Researcher: This site on a HIT family protein combines an exposed strand, greasy side chains and scattered lysines. How does a minibinder satisfy backbone hydrogen bonds, nonpolar surface and charge all at once?

The target is: MACCDIFEVFDEKNNLIKEYEHWKLLVRNRNTTLGNCVAITKRHMENFSDITSEEMKEFAHVVKDVERALKQSFSYDKINYLMLMMKDKHAHFHVIPRYAAPRKFAGTQWTDDEWPKSSHLVKAEVPQEVLRQIKKEIIKNL

The starting binder is: GDDDDFTIRERRFEDDDGEPFYVYTFEDKKNGETVNVFAYSKKKDFKDVFSDEDIENFKKLAKEY

The two are predicted to dock like this:
Amino acid sequence: MACCDIFEVFDEKNNLIKEYEHWKLLVRNRNTTLGNCVAITKRHMENFSDITSEEMKEFAHVVKDVERALKQSFSYDKINYLMLMMKDKHAHFHVIPRYAAPRKFAGTQWTDDEWPKSSHLVKAEVPQEVLRQIKKEIIKNL
Amino acid sequence: GDDDDFTIRERRFEDDDGEPFYVYTFEDKKNGETVNVFAYSKKKDFKDVFSDEDIENFKKLAKEY
């Protein structure tokens, strides 16, 4: 019944980049690398196997959009798409741009401290004003 | 290299242009937790998509989450 507050957890009201037919793409309000996003299914599903081929076909379009936007915005070196269904059980992919060298954006130097190792999805609060600037830059380059 | 209590499964999909892409599911046999990794359709050999280090890191990530 009340199993899904994922859109409140990721603060859709403030962080929505683009709504698709089957997915919503949001800038991630807690992230470790510049330009972290989350692509959330609109339909509540708790297992990857529940996602239809039609939904995944659209996700490939989301991937093409986000790669163009994030490359133009932040010049990432590598990008990962990971679905981890533990704390927030509603199906979502983390979109994780990776950086071999620091980037400066919105008054902050962003360093991917774990490069080239796996990105840690640590909950680091990002100020709302910085999130807004990140979102604006991504939307500009969609 | 799957004798470390993980299974790896591959699902193939096609995008709007008919290009294949894949999702690899790394499942921890002990607790059933998974990491699902999206890979582009441009490279079809598993090792061309992921380095050995990437695979090891995904296995570690599955244990952290």

Modeller: The structures and outcomes here are computed predictions, with no binding measured. Initially, the binder's third strand pairs with target Y81 and M83, its sheet covers target F48, M56 and A60, and its helix lies against target L82.

Researcher: Does N36→D, in the binder's third strand, leave the target bound more firmly?

Modeller: No, far less firmly, by prediction. Asparagine touches target F48 and M83 and hydrogen-bonds to the M83 backbone. With aspartate, no reliable pose emerges, perhaps because it puts a charge beside nonpolar groups and cannot donate a side-chain hydrogen bond.

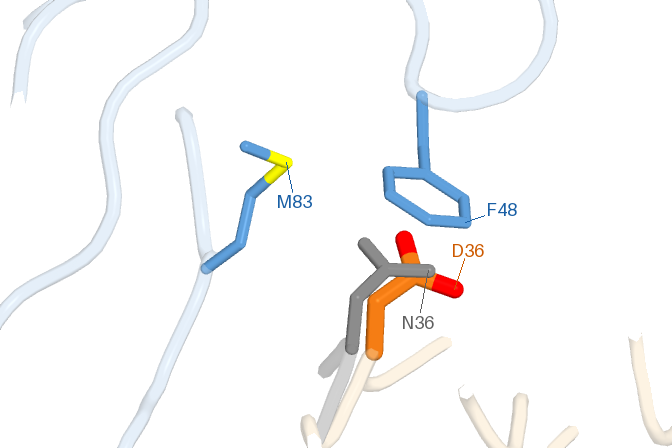
N36→D beside target F48 and M83, with the old side chain gray, the new one orange and target residues blue. Throughout, dashed lines are the polar contacts of just the one model drawn; the description keeps to bonds found in a majority of the models.

Researcher: How would you categorise R11→E, in the first strand?

Modeller: Affinity-neutral in the model. Arginine rests on target F48, whereas glutamate only grazes it. That contact seems dispensable, and the working design stays unchanged.

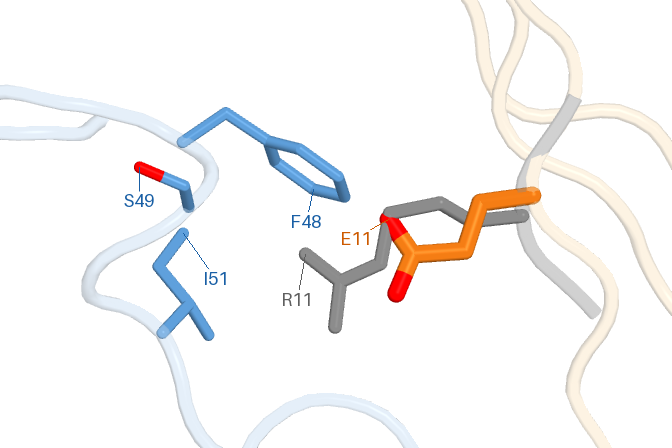
R11→E with target F48, S49 and I51.

Researcher: What do you predict for T25→A, in the second strand?

Modeller: Probably weaker engagement. Threonine only brushes target F48, yet with alanine the pose shifts, and binder N36 loses its backbone pairing with target M83 while binder F38 gains one. Threonine may help by supporting the sheet.

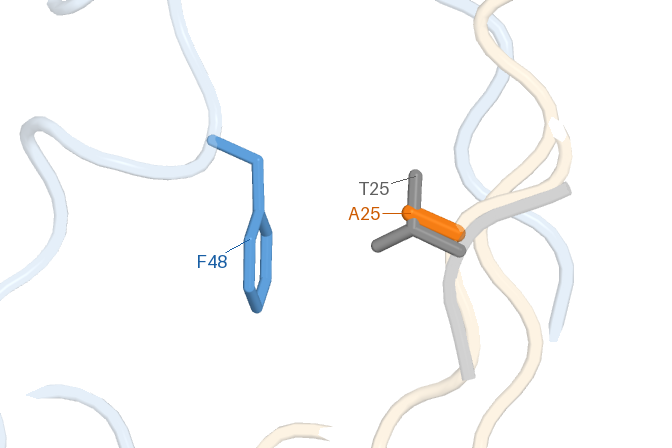
T25→A with target F48.

Researcher: What does E33→R, in the third strand, do to binding?

Modeller: It strengthens predicted binding, and this variant becomes the working design. Both side chains lie against target M86, and binder E64 loses a hydrogen bond to target H120, so the contacts don't explain the gain.

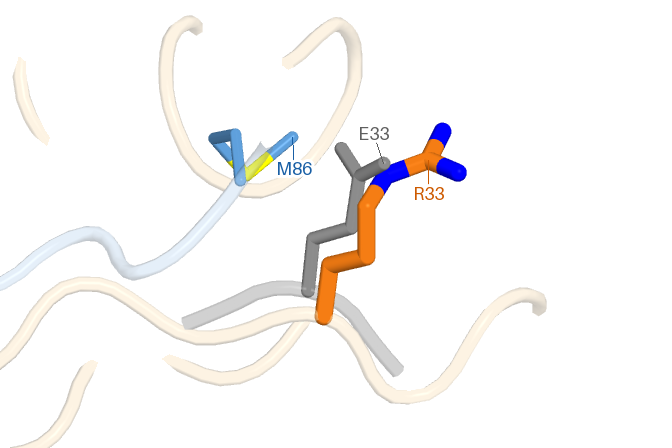
E33→R with target M86.

Researcher: Is the target held more firmly with V23→W, in the second strand?

Modeller: No, less firmly in the model. Valine touches only target F48, while tryptophan also reaches the target's W23, I51, M56, F59 and F93. But binder F13 loses F48, suggesting that the bulky ring disturbs its neighbours' fit.

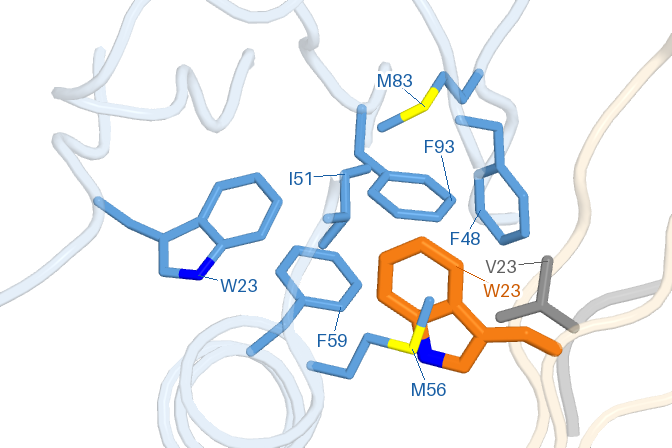
V23→W with target W23, F48, I51, M56, F59, M83 and F93.

Researcher: Which category fits F13→V, in the first strand?

Modeller: Strongly affinity-reducing, as computed. Phenylalanine spans target F48, S53 and M56, and the valine variant has no dependable pose. A short branched side chain probably cannot cover that patch.

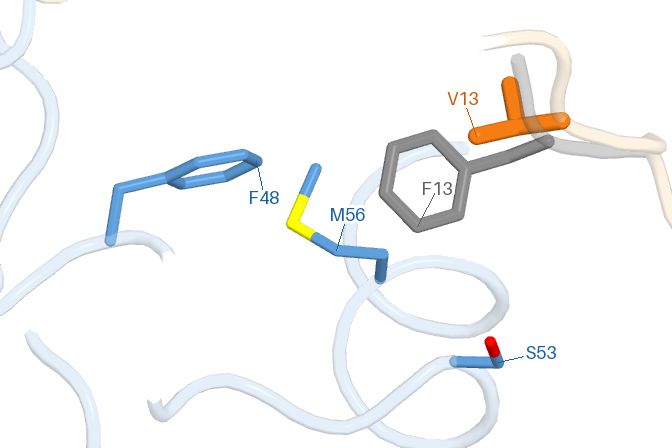
F13→V, laid onto the earlier design's pose, with target F48, S53 and M56.

Researcher: What should follow from D16→T, in the loop after that strand?

Modeller: Probably no change in engagement. Either residue sits against target K57, so the negative charge appears optional here. The working design keeps aspartate.

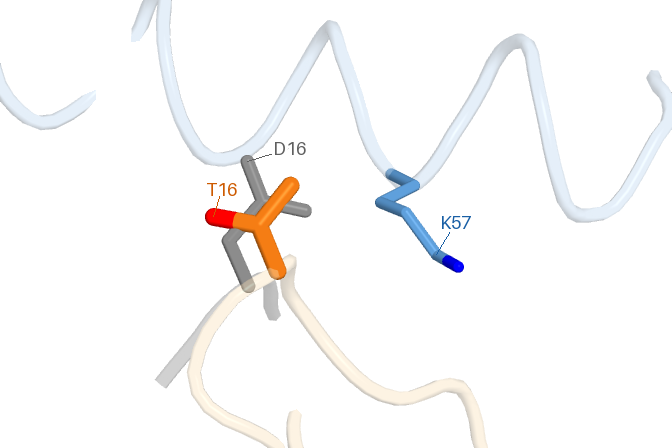
D16→T with target K57.

Researcher: How does F38→L, in the third strand, affect binding?

Modeller: It weakens predicted binding. Leucine keeps the backbone bond to target Y81 and still touches Y81 and F59, but gives up target V63 and F93. It likely fills this hydrophobic pocket less completely.

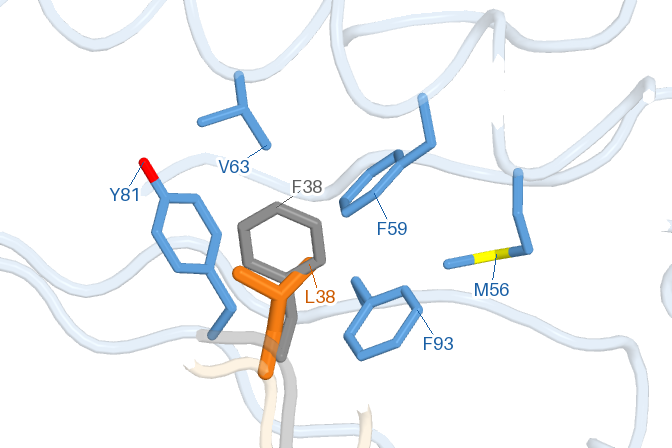
F38→L with target M56, F59, V63, Y81 and F93.

Researcher: I'm curious whether N57→E, in the helix, gives a firmer hold.

Modeller: No, the predicted hold is looser. Both residues lie against target S118, so the contacts offer no clear reason.

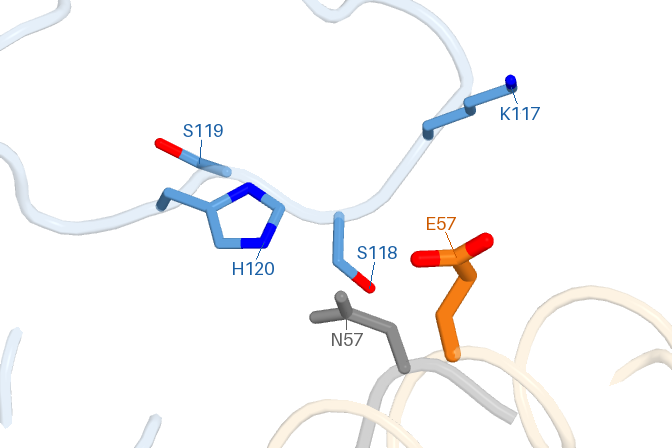
N57→E with target K117, S118, S119 and H120.

Researcher: How would you class F13→T, back in the first strand?

Modeller: Sharply affinity-reducing, by prediction. The ring that covers target F48, S53 and M56 is gone, and the model settles on no convincing pose. Polar threonine fares like nonpolar valine, which points to lost size and shape.

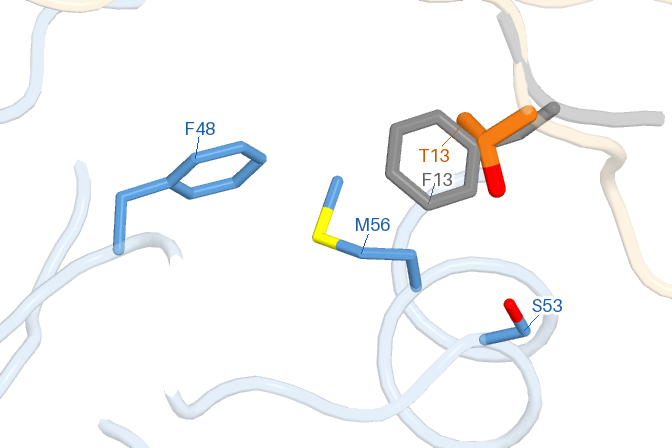
F13→T, laid onto the earlier design's pose, with target F48, S53 and M56.

Researcher: What is the likely consequence of R33→I, in the third strand?

Modeller: Probably much weaker engagement. Arginine lies on target M86, while isoleucine makes no lasting contact, and binder D54 loses its salt bridge to target K78. Glutamate also reaches M86, so length may matter more than greasiness.

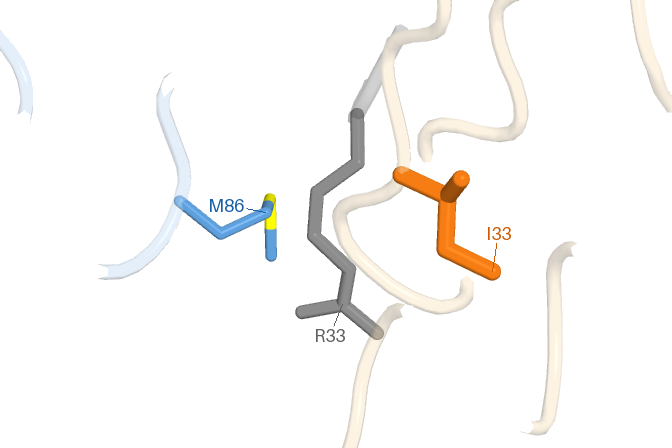
R33→I with target M86.

Researcher: What does D54→E, in the helix, do?

Modeller: It greatly strengthens predicted binding, and joins R33 in the working design. Glutamate keeps the salt bridge to target K78 and trades a hydrogen bond with target S118 for one with N80. Binder F58 now touches N80 too, while binder N57 and K60 hydrogen-bond to target S119 and S118, respectively. The extra methylene plausibly lets the helix seat better.

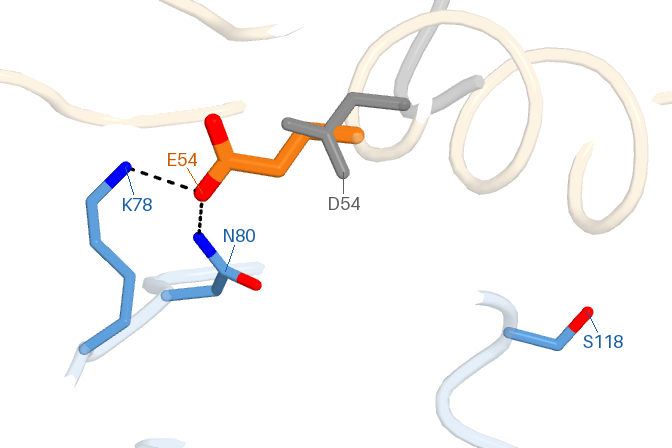
D54→E with target K78, N80 and S118.

Researcher: Does T25→E, in the second strand, tighten the hold?

Modeller: No, it is expected to loosen it. Threonine's faint contact with target F48 disappears, and binder L61 comes off target L84. Like alanine, glutamate lacks the beta branching that suits strands, which may be the cost.

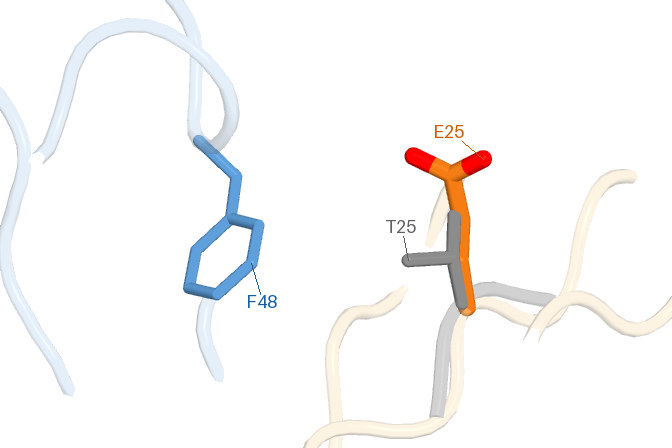
T25→E with target F48.

Researcher: Where would you place F58→H, in the helix?

Modeller: As strongly affinity-reducing in the model. Phenylalanine presses against target N80 and L82, whereas histidine scarcely reaches L82, and the bond from binder E54 to N80 goes. A smaller, polar ring seems a poor partner for leucine.

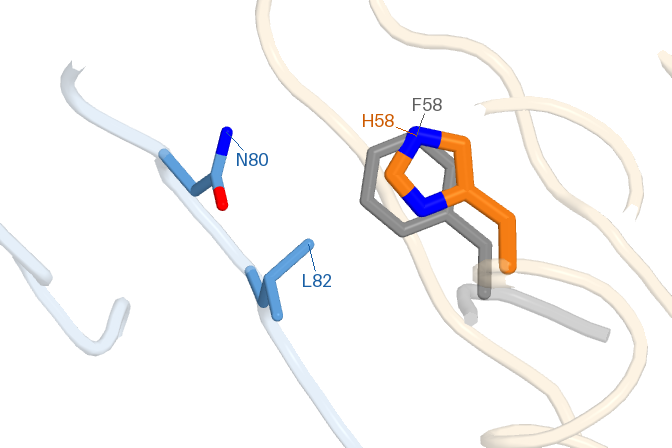
F58→H with target N80 and L82.

Researcher: What do you predict for F38→L, now that the binder carries E54?

Modeller: Probably much weaker engagement. Phenylalanine here contacts target M56, F59, A60, V63, Y81 and F93, of which leucine retains only F59 and Y81. Binder E54 and F58 also lose target N80, so filling the pocket may help position the helix.

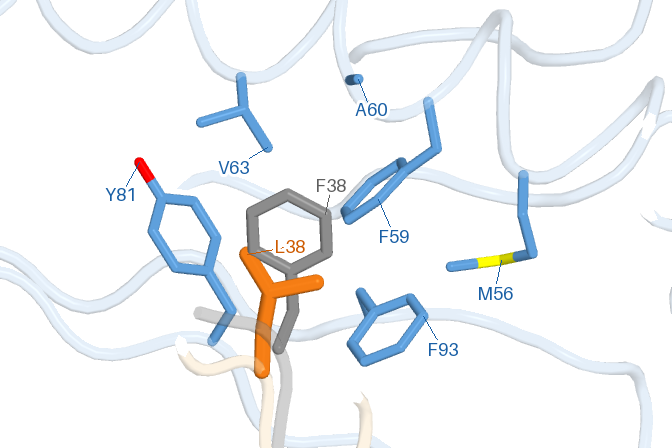
F38→L with target M56, F59, A60, V63, Y81 and F93.

Researcher: And what does F38→Y do to binding?

Modeller: It weakens predicted binding greatly. Tyrosine keeps target F59, V63 and Y81 but loses M56, A60 and F93. An aromatic ring alone is apparently insufficient, and the hydroxyl may be hard to accommodate in nonpolar surroundings.

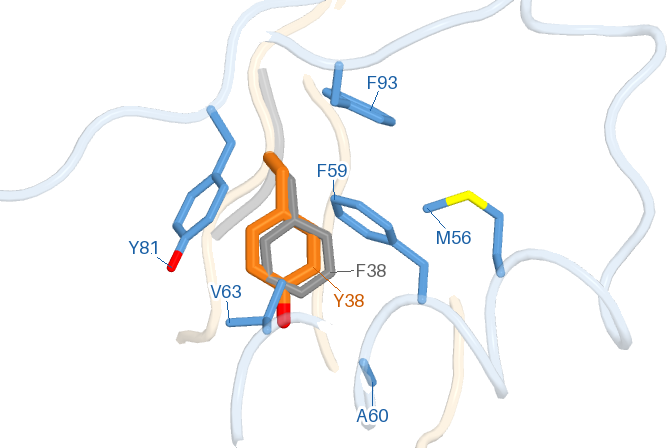
F38→Y with target M56, F59, A60, V63, Y81 and F93.

Researcher: Would T25→W, in the second strand, bind the target more firmly?

Modeller: No, far less firmly, as modelled. Tryptophan makes fuller contact with target F48 than threonine does, but the pose moves. Binder N36 loses F48, and binder V35 loses target L82 and L84. This again suggests that threonine helps keep the sheet seated.

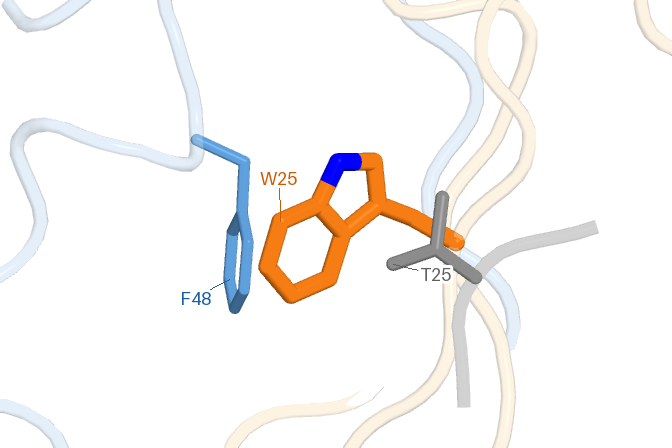
T25→W with target F48.

Researcher: How would you categorise F38→V, in the third strand?

Modeller: Heavily affinity-reducing, by prediction. Valine preserves the backbone bond to target Y81, but of phenylalanine's partners it touches only Y81 and F93. Every replacement here keeps that bond and covers less of the pocket, so strand pairing alone seems inadequate.

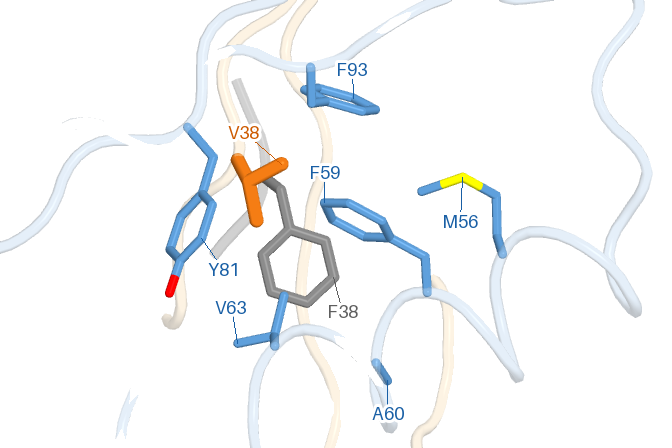
F38→V with target M56, F59, A60, V63, Y81 and F93.

Researcher: Which design comes out best overall?

Modeller: The one carrying E33→R + D54→E. It has a confidently modelled interface and is predicted to bind far better than the start.

Its sequence is: GDDDDFTIRERRFEDDDGEPFYVYTFEDKKNGRTVNVFAYSKKKDFKDVFSDEEIENFKKLAKEY

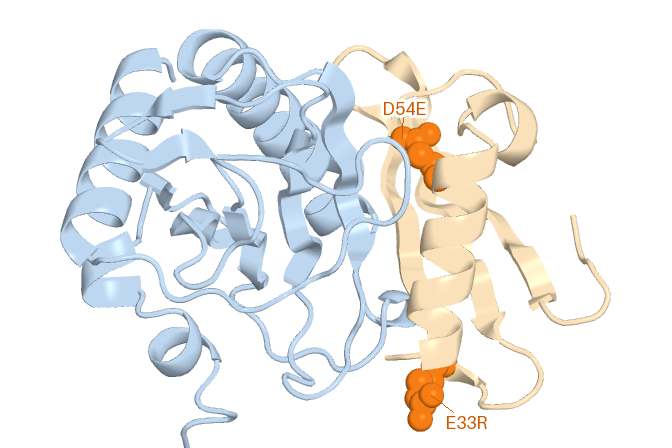
The final complex, with the target pale blue, the binder pale orange and side chains that differ from the start as orange spheres.

Researcher: So what does this target want from a binder?

Modeller: The predictions favor a strand paired with target Y81 and M83, with asparagine at binder position 36. They favor phenylalanine at binder position 13 over target F48 and M56, at 38 in the pocket around target F59 and F93, and at 58 against target L82. At binder position 54, glutamate is preferred for reaching both K78 and N80 on the target. Arginine is favored at binder position 33, although it has no steady target contact in the final model.

On the binder, the predictions argue against shrinking those phenylalanines or making them polar, against acids at 36 or 57, and against isoleucine at 33. Positions 11 and 16 tolerate the changes tried. V23 and T25 are best left modest in size and beta-branched, since tryptophan at either adds local contact yet lowers predicted binding.